User: The target is a glutaredoxin domain-containing protein from Providencia.

Target sequence: MENKLSQNVIIYTTPTCPDCRQLKEWLTKMYIPFEERDLTDPHIMAEAKARTGVRVAPITLIGDKVFYGTFISQKPDLIVALGL

Starting antibody Fv, with heavy (HC) and light (LC) chains each numbered sequentially: VH: QVQLVESGGGVVRPGRSLRLSCAASGFTLSDYFMNWVRQAPGKGLEWVAYIEHWFGNTYYRDSVKGRFTISRDDSKNTLYLQMNSLRTEDTAVYYCARDVEKWGEDDIPYSYMDVWGLGTTVTVSS VL: DIVMTQSPLSLSVTPGEPASISCRSSQSLVFSPGHSDLDWYLQKPGHSPQLLIYLVSNRFSGVPDRFSGSGSGTEYTLKISRVEAEDVGVYYCMQGMLTPDTFGQGTKLEIK

This is the structural model for those sequences.
């Protein structure tokens, strides 16, 4: 049961992306475990495009649900998806 | 001189196949994402497919998925579109286009189609 | 799919006068503060499309400064400050943020 929390949230980010930092800071502050994947790795970029169709960063993946765009634009939907 | 030249268009009956070619010169095709974009007579532009350059993953619009296959031959610097089970609604001028992916500020990628071919005409009619 | 809707679909302009073309997306194209994944293409009569503006407001190499782009969120505008005869053709907005890439219906610009 608990391992699903660590598997349910994946974020695709880049090292210097301001919205990526905001996303990570918020998830950490809310005690939401997540796996971070670095889009500057070509393998990760290809994975993200194949799984989500999204060509920008950051991307948040919760189960099969995909969220993208600025952190502030994602946040309301992330709150709903995470039950916060 | 960067150039894309399409060929292989023609007139065919529904249910038949065609293979389009897009020869690239002045650049290495495998360094870029490559697209097919089509335009039906008197209509606007419609994206068809692209192939990414790292692993050759392919993406298609829903209406052609399962019927069309985008591919490339790096030794010939040529992009292909195999079109099977053609329908009258596939009638269009087909363009290939080079997609330039760049890293903007803050390592956020963006892209645009900077080089377009001349187009090749596909007509599917009874 | 993100639906791109252009307005007007046809535009007739006296040479030397301004023109304005609108593009609306079915969802926000903003991917970071101040950045939207919205491009403009021009297809001149008898020619293939050519890139005009990328990322809302950046003119591609060789594009005259009478062309400008603006907008954010779901609404974007291409402006031509003074239309010239060479500007005749069909203008398309396009988003590349979410596959499939999608174009607006096109706006045909003609000279009166």
């Amino acid at each position: 049961m608990e391992n699903k929390l660590s598997q349910n949230v994946i974020i695709y980010t880049t090292p210097t992306c301001p919205d990526c930092r905001q996303l990570k800071e918020w998830l950490t502050k809310m005690y939401i475990p997540f796996e971070e994947r670095d889009l500057t790795d070509p393998h990760i970029m290809a994975e993200a495009k194949a799984r989500t169709g999204v060509r920008v960063a950051p991307i948040t993946l919760i189960g099969d649900k995909v969220f993208y765009g600025t952190f502030i634009s994602q946040k309301p939907d992330l709150i709903v998806a995470l039950g916060l | 001189q960067v150039q894309l030249v399409e060929s292989g268009g023609g007139v065919v009956r529904p249910g038949r196949s065609l293979r389009l070619s897009c020869a690239a010169s002045g650049f290495t095709l495998s360094d870029y994402f490559m697209n097919w974009v089509r335009q039906a007579p008197g209509k606007g532009l419609e994206w068809v497919a692209y192939i990414e350059h790292w692993f050759g993953n392919t993406y298609y619009r829903d209406s052609v998925k399962g019927r069309f296959t985008i591919s490339r031959d790096d030794s010939k610097n040529t992009l292909y579109l195999q079109m099977n089970s053609l329908r009258t609604e596939d009638t269009a001028v087909y363009y290939c286009a080079r997609d330039v992916e760049k890293w903007g500020e803050d390592d956020i990628p963006y892209s645009y189609m900077d080089v377009w071919g001349l187009g090749t005409t596909v007509t599917v009619s009874s | 799919d993100i639906v791109m809707t252009q307005s007007p679909l046809s535009l007739s302009v006296t040479p030397g006068e301004p023109a304005s073309i609108s593009c609306r997306s079915s969802q926000s194209l903003v991917f970071s503060p101040g950045h939207s994944d919205l491009d403009w293409y021009l297809q001149k009569p008898g020619h293939s499309p050519q890139l005009l503006i990328y990322l809302v407001s950046n003119r591609f190499s060789g594009v005259p400064d009478r062309f400008s782009g603006s907008g954010s969120g779901t609404e974007y505008t291409l402006k031509i400050s003074r239309v010239e005869a060479e500007d005749v053709g069909v203008y398309y907005c396009m988003q590349g943020m979410l596959t499939p890439d999608t174009f607006g219906q096109g706006t045909k610009l003609e000279i009166k």

Reply: Every structure and effect on binding described here comes from calculation, not experiment.

User: What does HC D to S at position 99 do?

Reply: It is predicted to be deleterious. This CDR-H3 replacement removes a negative charge, but neither design is placed reliably on the target, so contacts cannot explain the result. The starting design remains the reference.

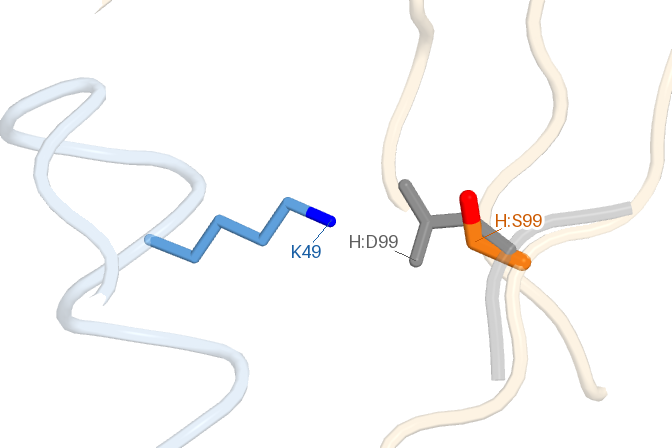
HC D to S at position 99 with target K49, the old binder overlaid on the new pose (old side chain gray, new orange, target residues blue). Each close-up shows one of several predicted models, with close polar atoms joined by dashes; the description keeps to bonds found in a majority of the models.

User: And HC N to Y at position 57?

Reply: Predicted binding is unchanged, and so is the reference. The tyrosine, in CDR-H2, rests against target A46, but the reference has no dependable pose for comparison.

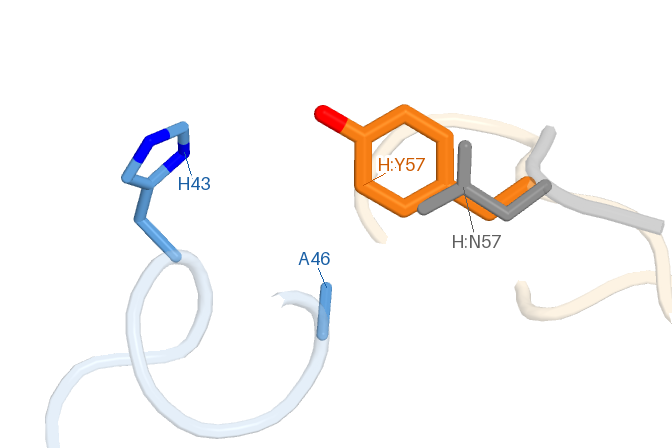
HC N to Y at position 57, with target H43 and A46.

User: What about HC Y to R at position 50 together with HC E to K at position 52?

Reply: The pair is disfavored by the calculation and dropped. Both replacements make CDR-H2 more positive, but the pose is uncertain before and after, and neither can be blamed individually.

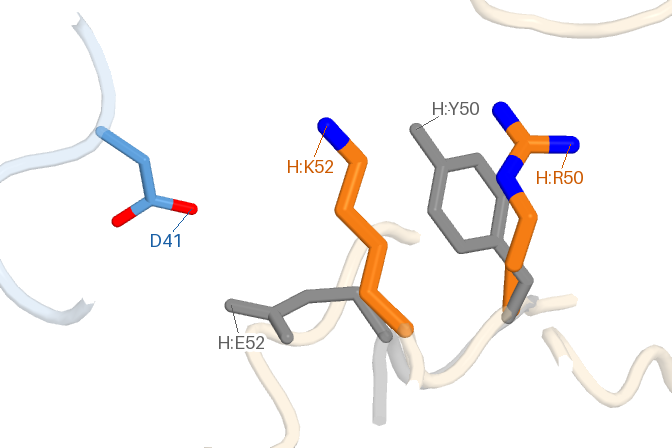
HC Y to R at position 50 and E to K at position 52 with target D41, the old binder overlaid on the new pose.

User: How about HC W to F at position 103 with LC D to L at position 101?

Reply: This design is predicted to bind better and becomes the reference. A credible pose emerges, with HC F103 in CDR-H3 against target M45 and LC L101 in CDR-L3 against target R55. The smaller ring may fit better beside methionine, and leucine may suit arginine's hydrocarbon stem, but their contributions cannot be separated.

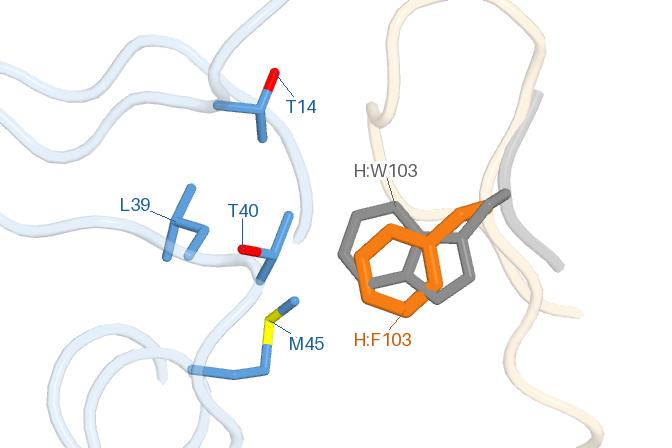
HC W to F at position 103, with target T14, L39, T40 and M45.

User: What follows from HC W to V at position 54?

Reply: Predicted binding is improved, and the replacement is kept. In CDR-H2, tryptophan touches target P42 and M45, whereas valine meets P42, H43 and A46 on the same helix.

Elsewhere, HC F103 gains target L39, while HC D107 gains target P15 and takes over from HC D106 in making a backbone hydrogen bond to target T14. HC F55 loses target P42, and HC I108 loses target C17. The smaller side chain may let the loops settle differently.

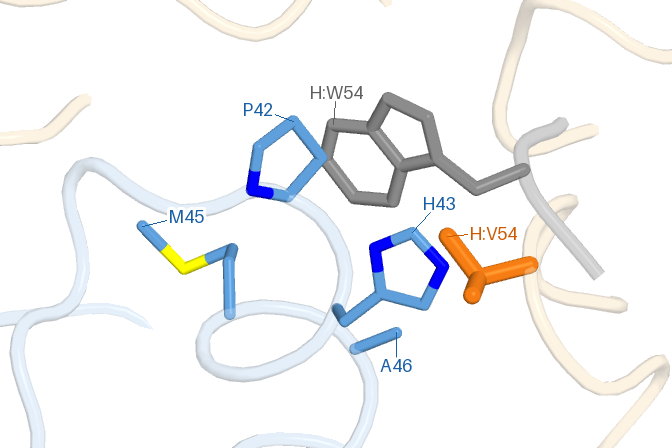
HC W to V at position 54, with target P42, H43, M45 and A46.

User: And LC L to Y at position 98?

Reply: The calculation disfavors it, so leucine stays. This CDR-L3 residue lies against target V54 and Y68, and tyrosine keeps both while adding G53. No lost contact explains the result, though the site may prefer a smaller aliphatic group.

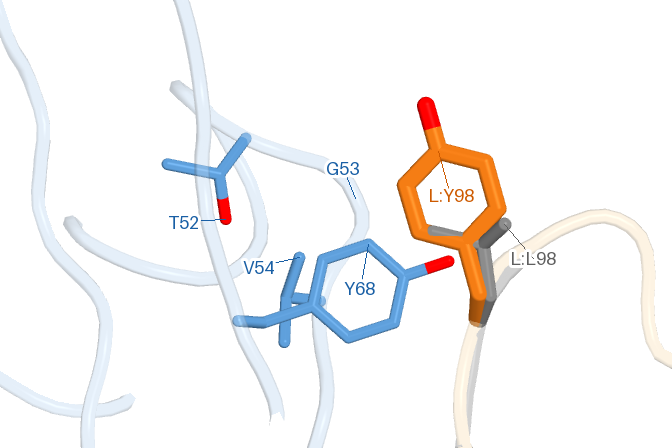
LC L to Y at position 98, with target T52, G53, V54 and Y68.

User: What does LC D to E at position 37 do?

Reply: It is predicted to be neutral and is not kept. Aspartate in CDR-L1 sits against target V56, which the longer glutamate only grazes, and HC P109 loses contact with target M45. These changes appear to matter little.

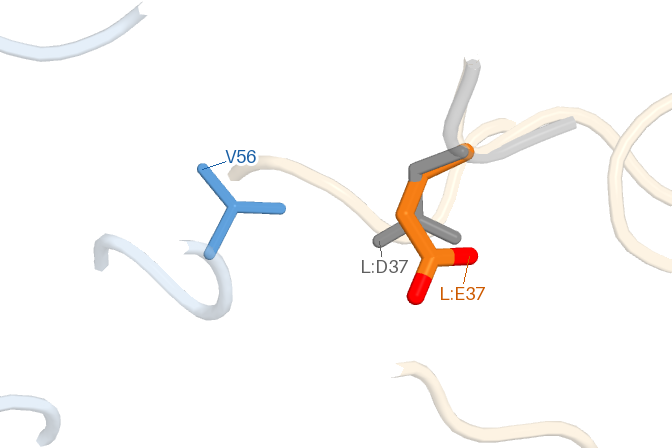
LC D to E at position 37, with target V56.

User: How does LC G to Q at position 96 fare?

Reply: Predicted binding is sharply reduced, and the reference stands. The backbone of this CDR-L3 glycine hydrogen-bonds to target R55, while the glutamine design has no reliable pose. There may be no room for the side chain, or the loop may need a backbone shape that favors glycine.

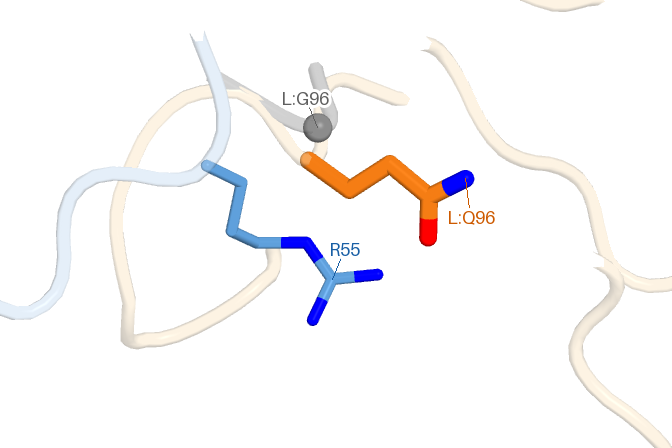
LC G to Q at position 96, with target R55.

User: What about HC F to I at position 103?

Reply: The design is predicted to bind worse, so phenylalanine stays. Its ring lies against target L39, T40 and M45, whereas isoleucine makes no consistent contact, and HC D106 also loses target P18. A shorter, branched side chain probably cannot span this patch.

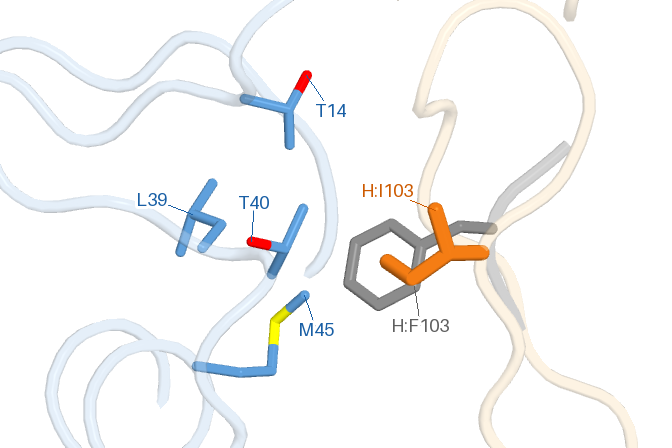
HC F to I at position 103, with target T14, L39, T40 and M45.

User: And LC S to W at position 32?

Reply: It is predicted to be strongly deleterious and is discarded. This CDR-L1 serine only brushes target D19 and T70, yet with tryptophan the antibody can no longer be placed with confidence. The bulky ring plausibly crowds the interface.

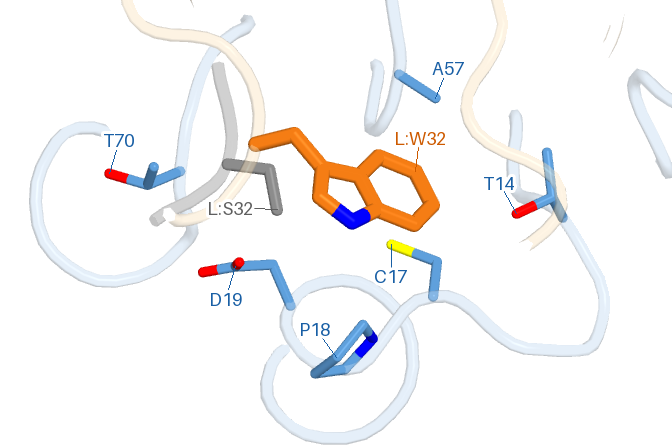
LC S to W at position 32, with target T14, C17, P18, D19, A57 and T70.

User: What happens with LC P to G at position 33?

Reply: Predicted binding is greatly improved, making this the reference. Proline, in CDR-L1, only skims target D19 and T70, whereas the glycine backbone hydrogen-bonds to D19. Neighboring LC S32 gains hydrogen bonds to that aspartate's side chain and backbone, and HC E101 now touches target M45. Glycine has the backbone NH and flexibility that proline lacks, which may let the loop fit around target D19.

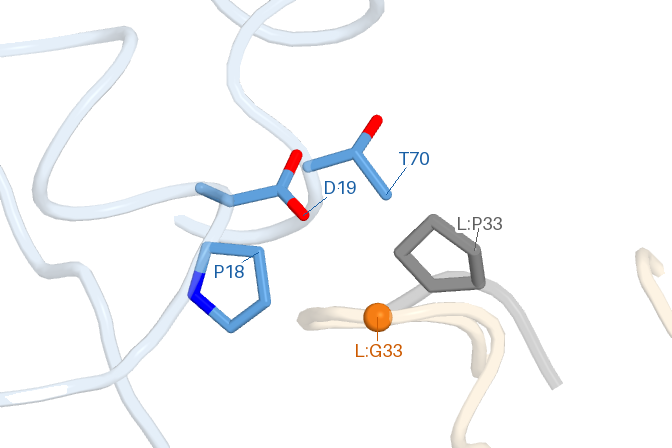
LC P to G at position 33, with target P18, D19 and T70.

User: How about HC F to D at position 33?

Reply: The calculation favors it, and it joins the reference. Phenylalanine in CDR-H1 simply leans on target K49, while aspartate forms a salt bridge with it. LC S32 also gains contact with target C17. Pairing the lysine's positive charge is the likely benefit.

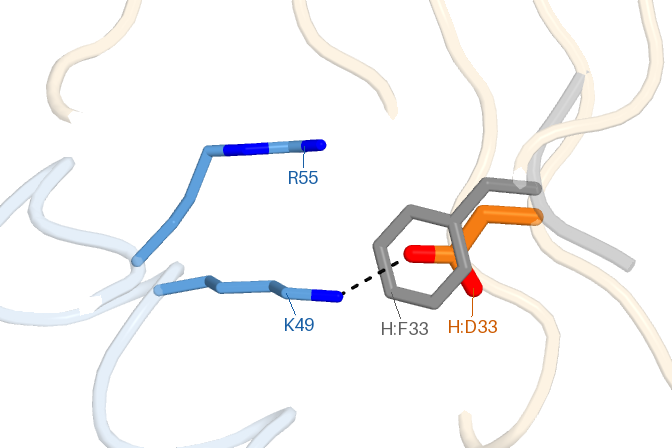
HC F to D at position 33, with target K49 and R55.

User: What about HC F to S at position 55 combined with LC L to Y at position 98?

Reply: Predicted binding is reduced, so neither is kept. In CDR-H2, HC F55 covers target H43 and A46, while serine hardly reaches A46. LC Y98 again adds target G53 to V54 and Y68.

HC E52 gains target A46 and a salt bridge to target K49. However, HC V54 loses target A46, HC Y59 loses its hydrogen bond to the target A50 backbone, and LC V30 loses target T70. Since the tyrosine alone is disfavored in an earlier reference, the serine's share is unclear.

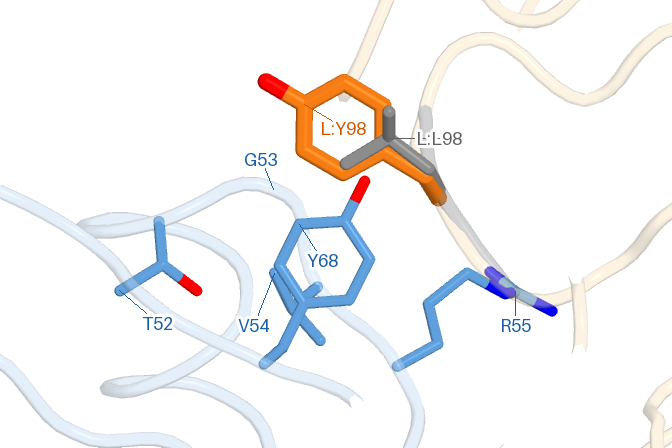
LC L to Y at position 98, with target T52, G53, V54, R55 and Y68.

User: And LC S to H at position 32?

Reply: This design is predicted to bind worse, and serine stays. Histidine retains the contact with target C17 and the backbone hydrogen bond with target A57, but gives up serine's packing and hydrogen bonding at target D19. HC D106 also loses its backbone bond with target C17, HC F103 loses target T14, and LC V30 loses target T70. As with tryptophan, the ring seems too large here.

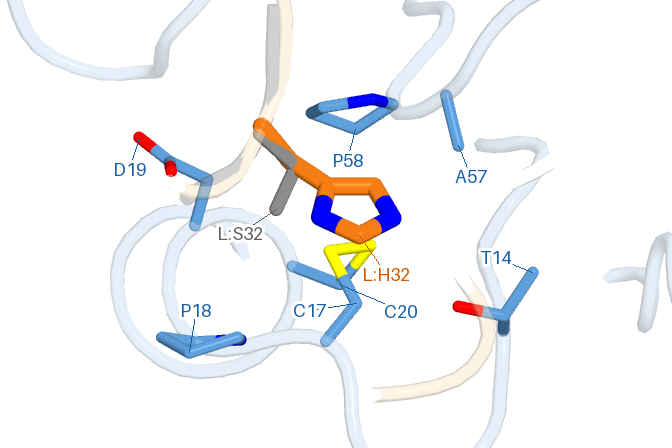
LC S to H at position 32, with target T14, C17, P18, D19, C20, A57 and P58.

User: What does HC Y to D at position 50 do?

Reply: It is predicted to be neutral, leaving the reference in place. Tyrosine in CDR-H2 rests on target R55, while aspartate instead forms a salt bridge with target K49. HC D33 and HC E101 both lose their bridges to that lysine, so the new acid appears merely to displace existing partners.

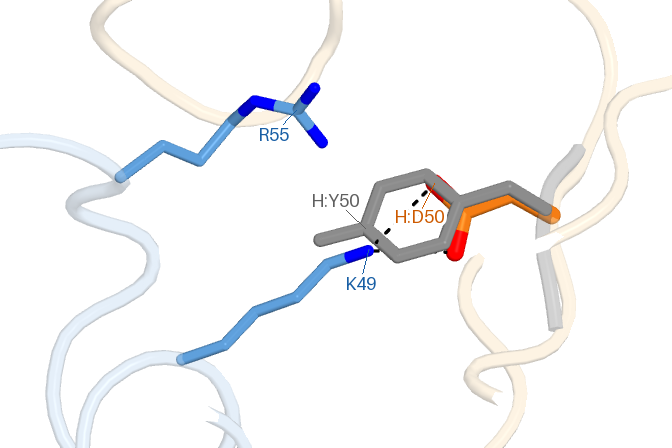
HC Y to D at position 50, with target K49 and R55.

User: Which design ranks highest overall?

Reply: The current reference, which is predicted to bind far better than the start. Its HC carries F to D at position 33, W to V at position 54 and W to F at position 103. Its LC carries P to G at position 33 and D to L at position 101.

Final sequence: VH: QVQLVESGGGVVRPGRSLRLSCAASGFTLSDYDMNWVRQAPGKGLEWVAYIEHVFGNTYYRDSVKGRFTISRDDSKNTLYLQMNSLRTEDTAVYYCARDVEKFGEDDIPYSYMDVWGLGTTVTVSS VL: DIVMTQSPLSLSVTPGEPASISCRSSQSLVFSGGHSDLDWYLQKPGHSPQLLIYLVSNRFSGVPDRFSGSGSGTEYTLKISRVEAEDVGVYYCMQGMLTPLTFGQGTKLEIK

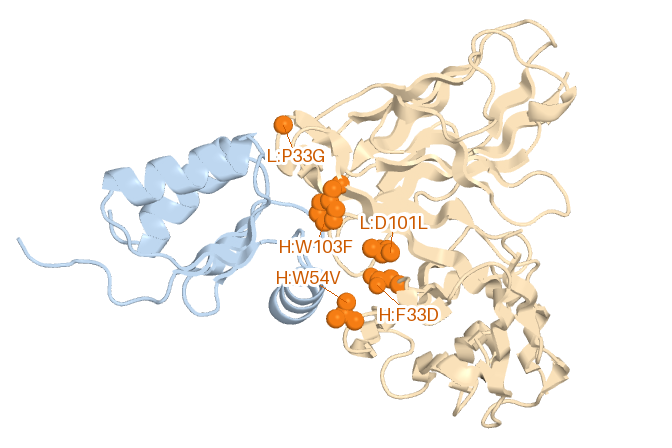
The whole final complex, with the target pale blue, the binder pale orange and side chains that differ from the start as orange spheres.

User: What does this target want from a binder?

Reply: The predictions favor acidic partners for its basic residues, with HC D33 and E101 at target K49 and HC D99 at target R55. That arginine is also held by LC L101 and the backbone of LC G96. For packing, they favor compact HC V54 on the target helix from P42 to A46, aromatic HC F103 across target L39, T40 and M45, and aliphatic LC L98 beside target V54 and Y68. Near target D19, they favor small residues that can hydrogen-bond, namely LC S32 and G33.

They disfavor bulk at LC 32 and 96, proline at LC 33, tyrosine at LC 98, tryptophan at HC 54 and isoleucine at HC 103. A further acid at HC 50 brings no predicted gain when target K49 is already paired.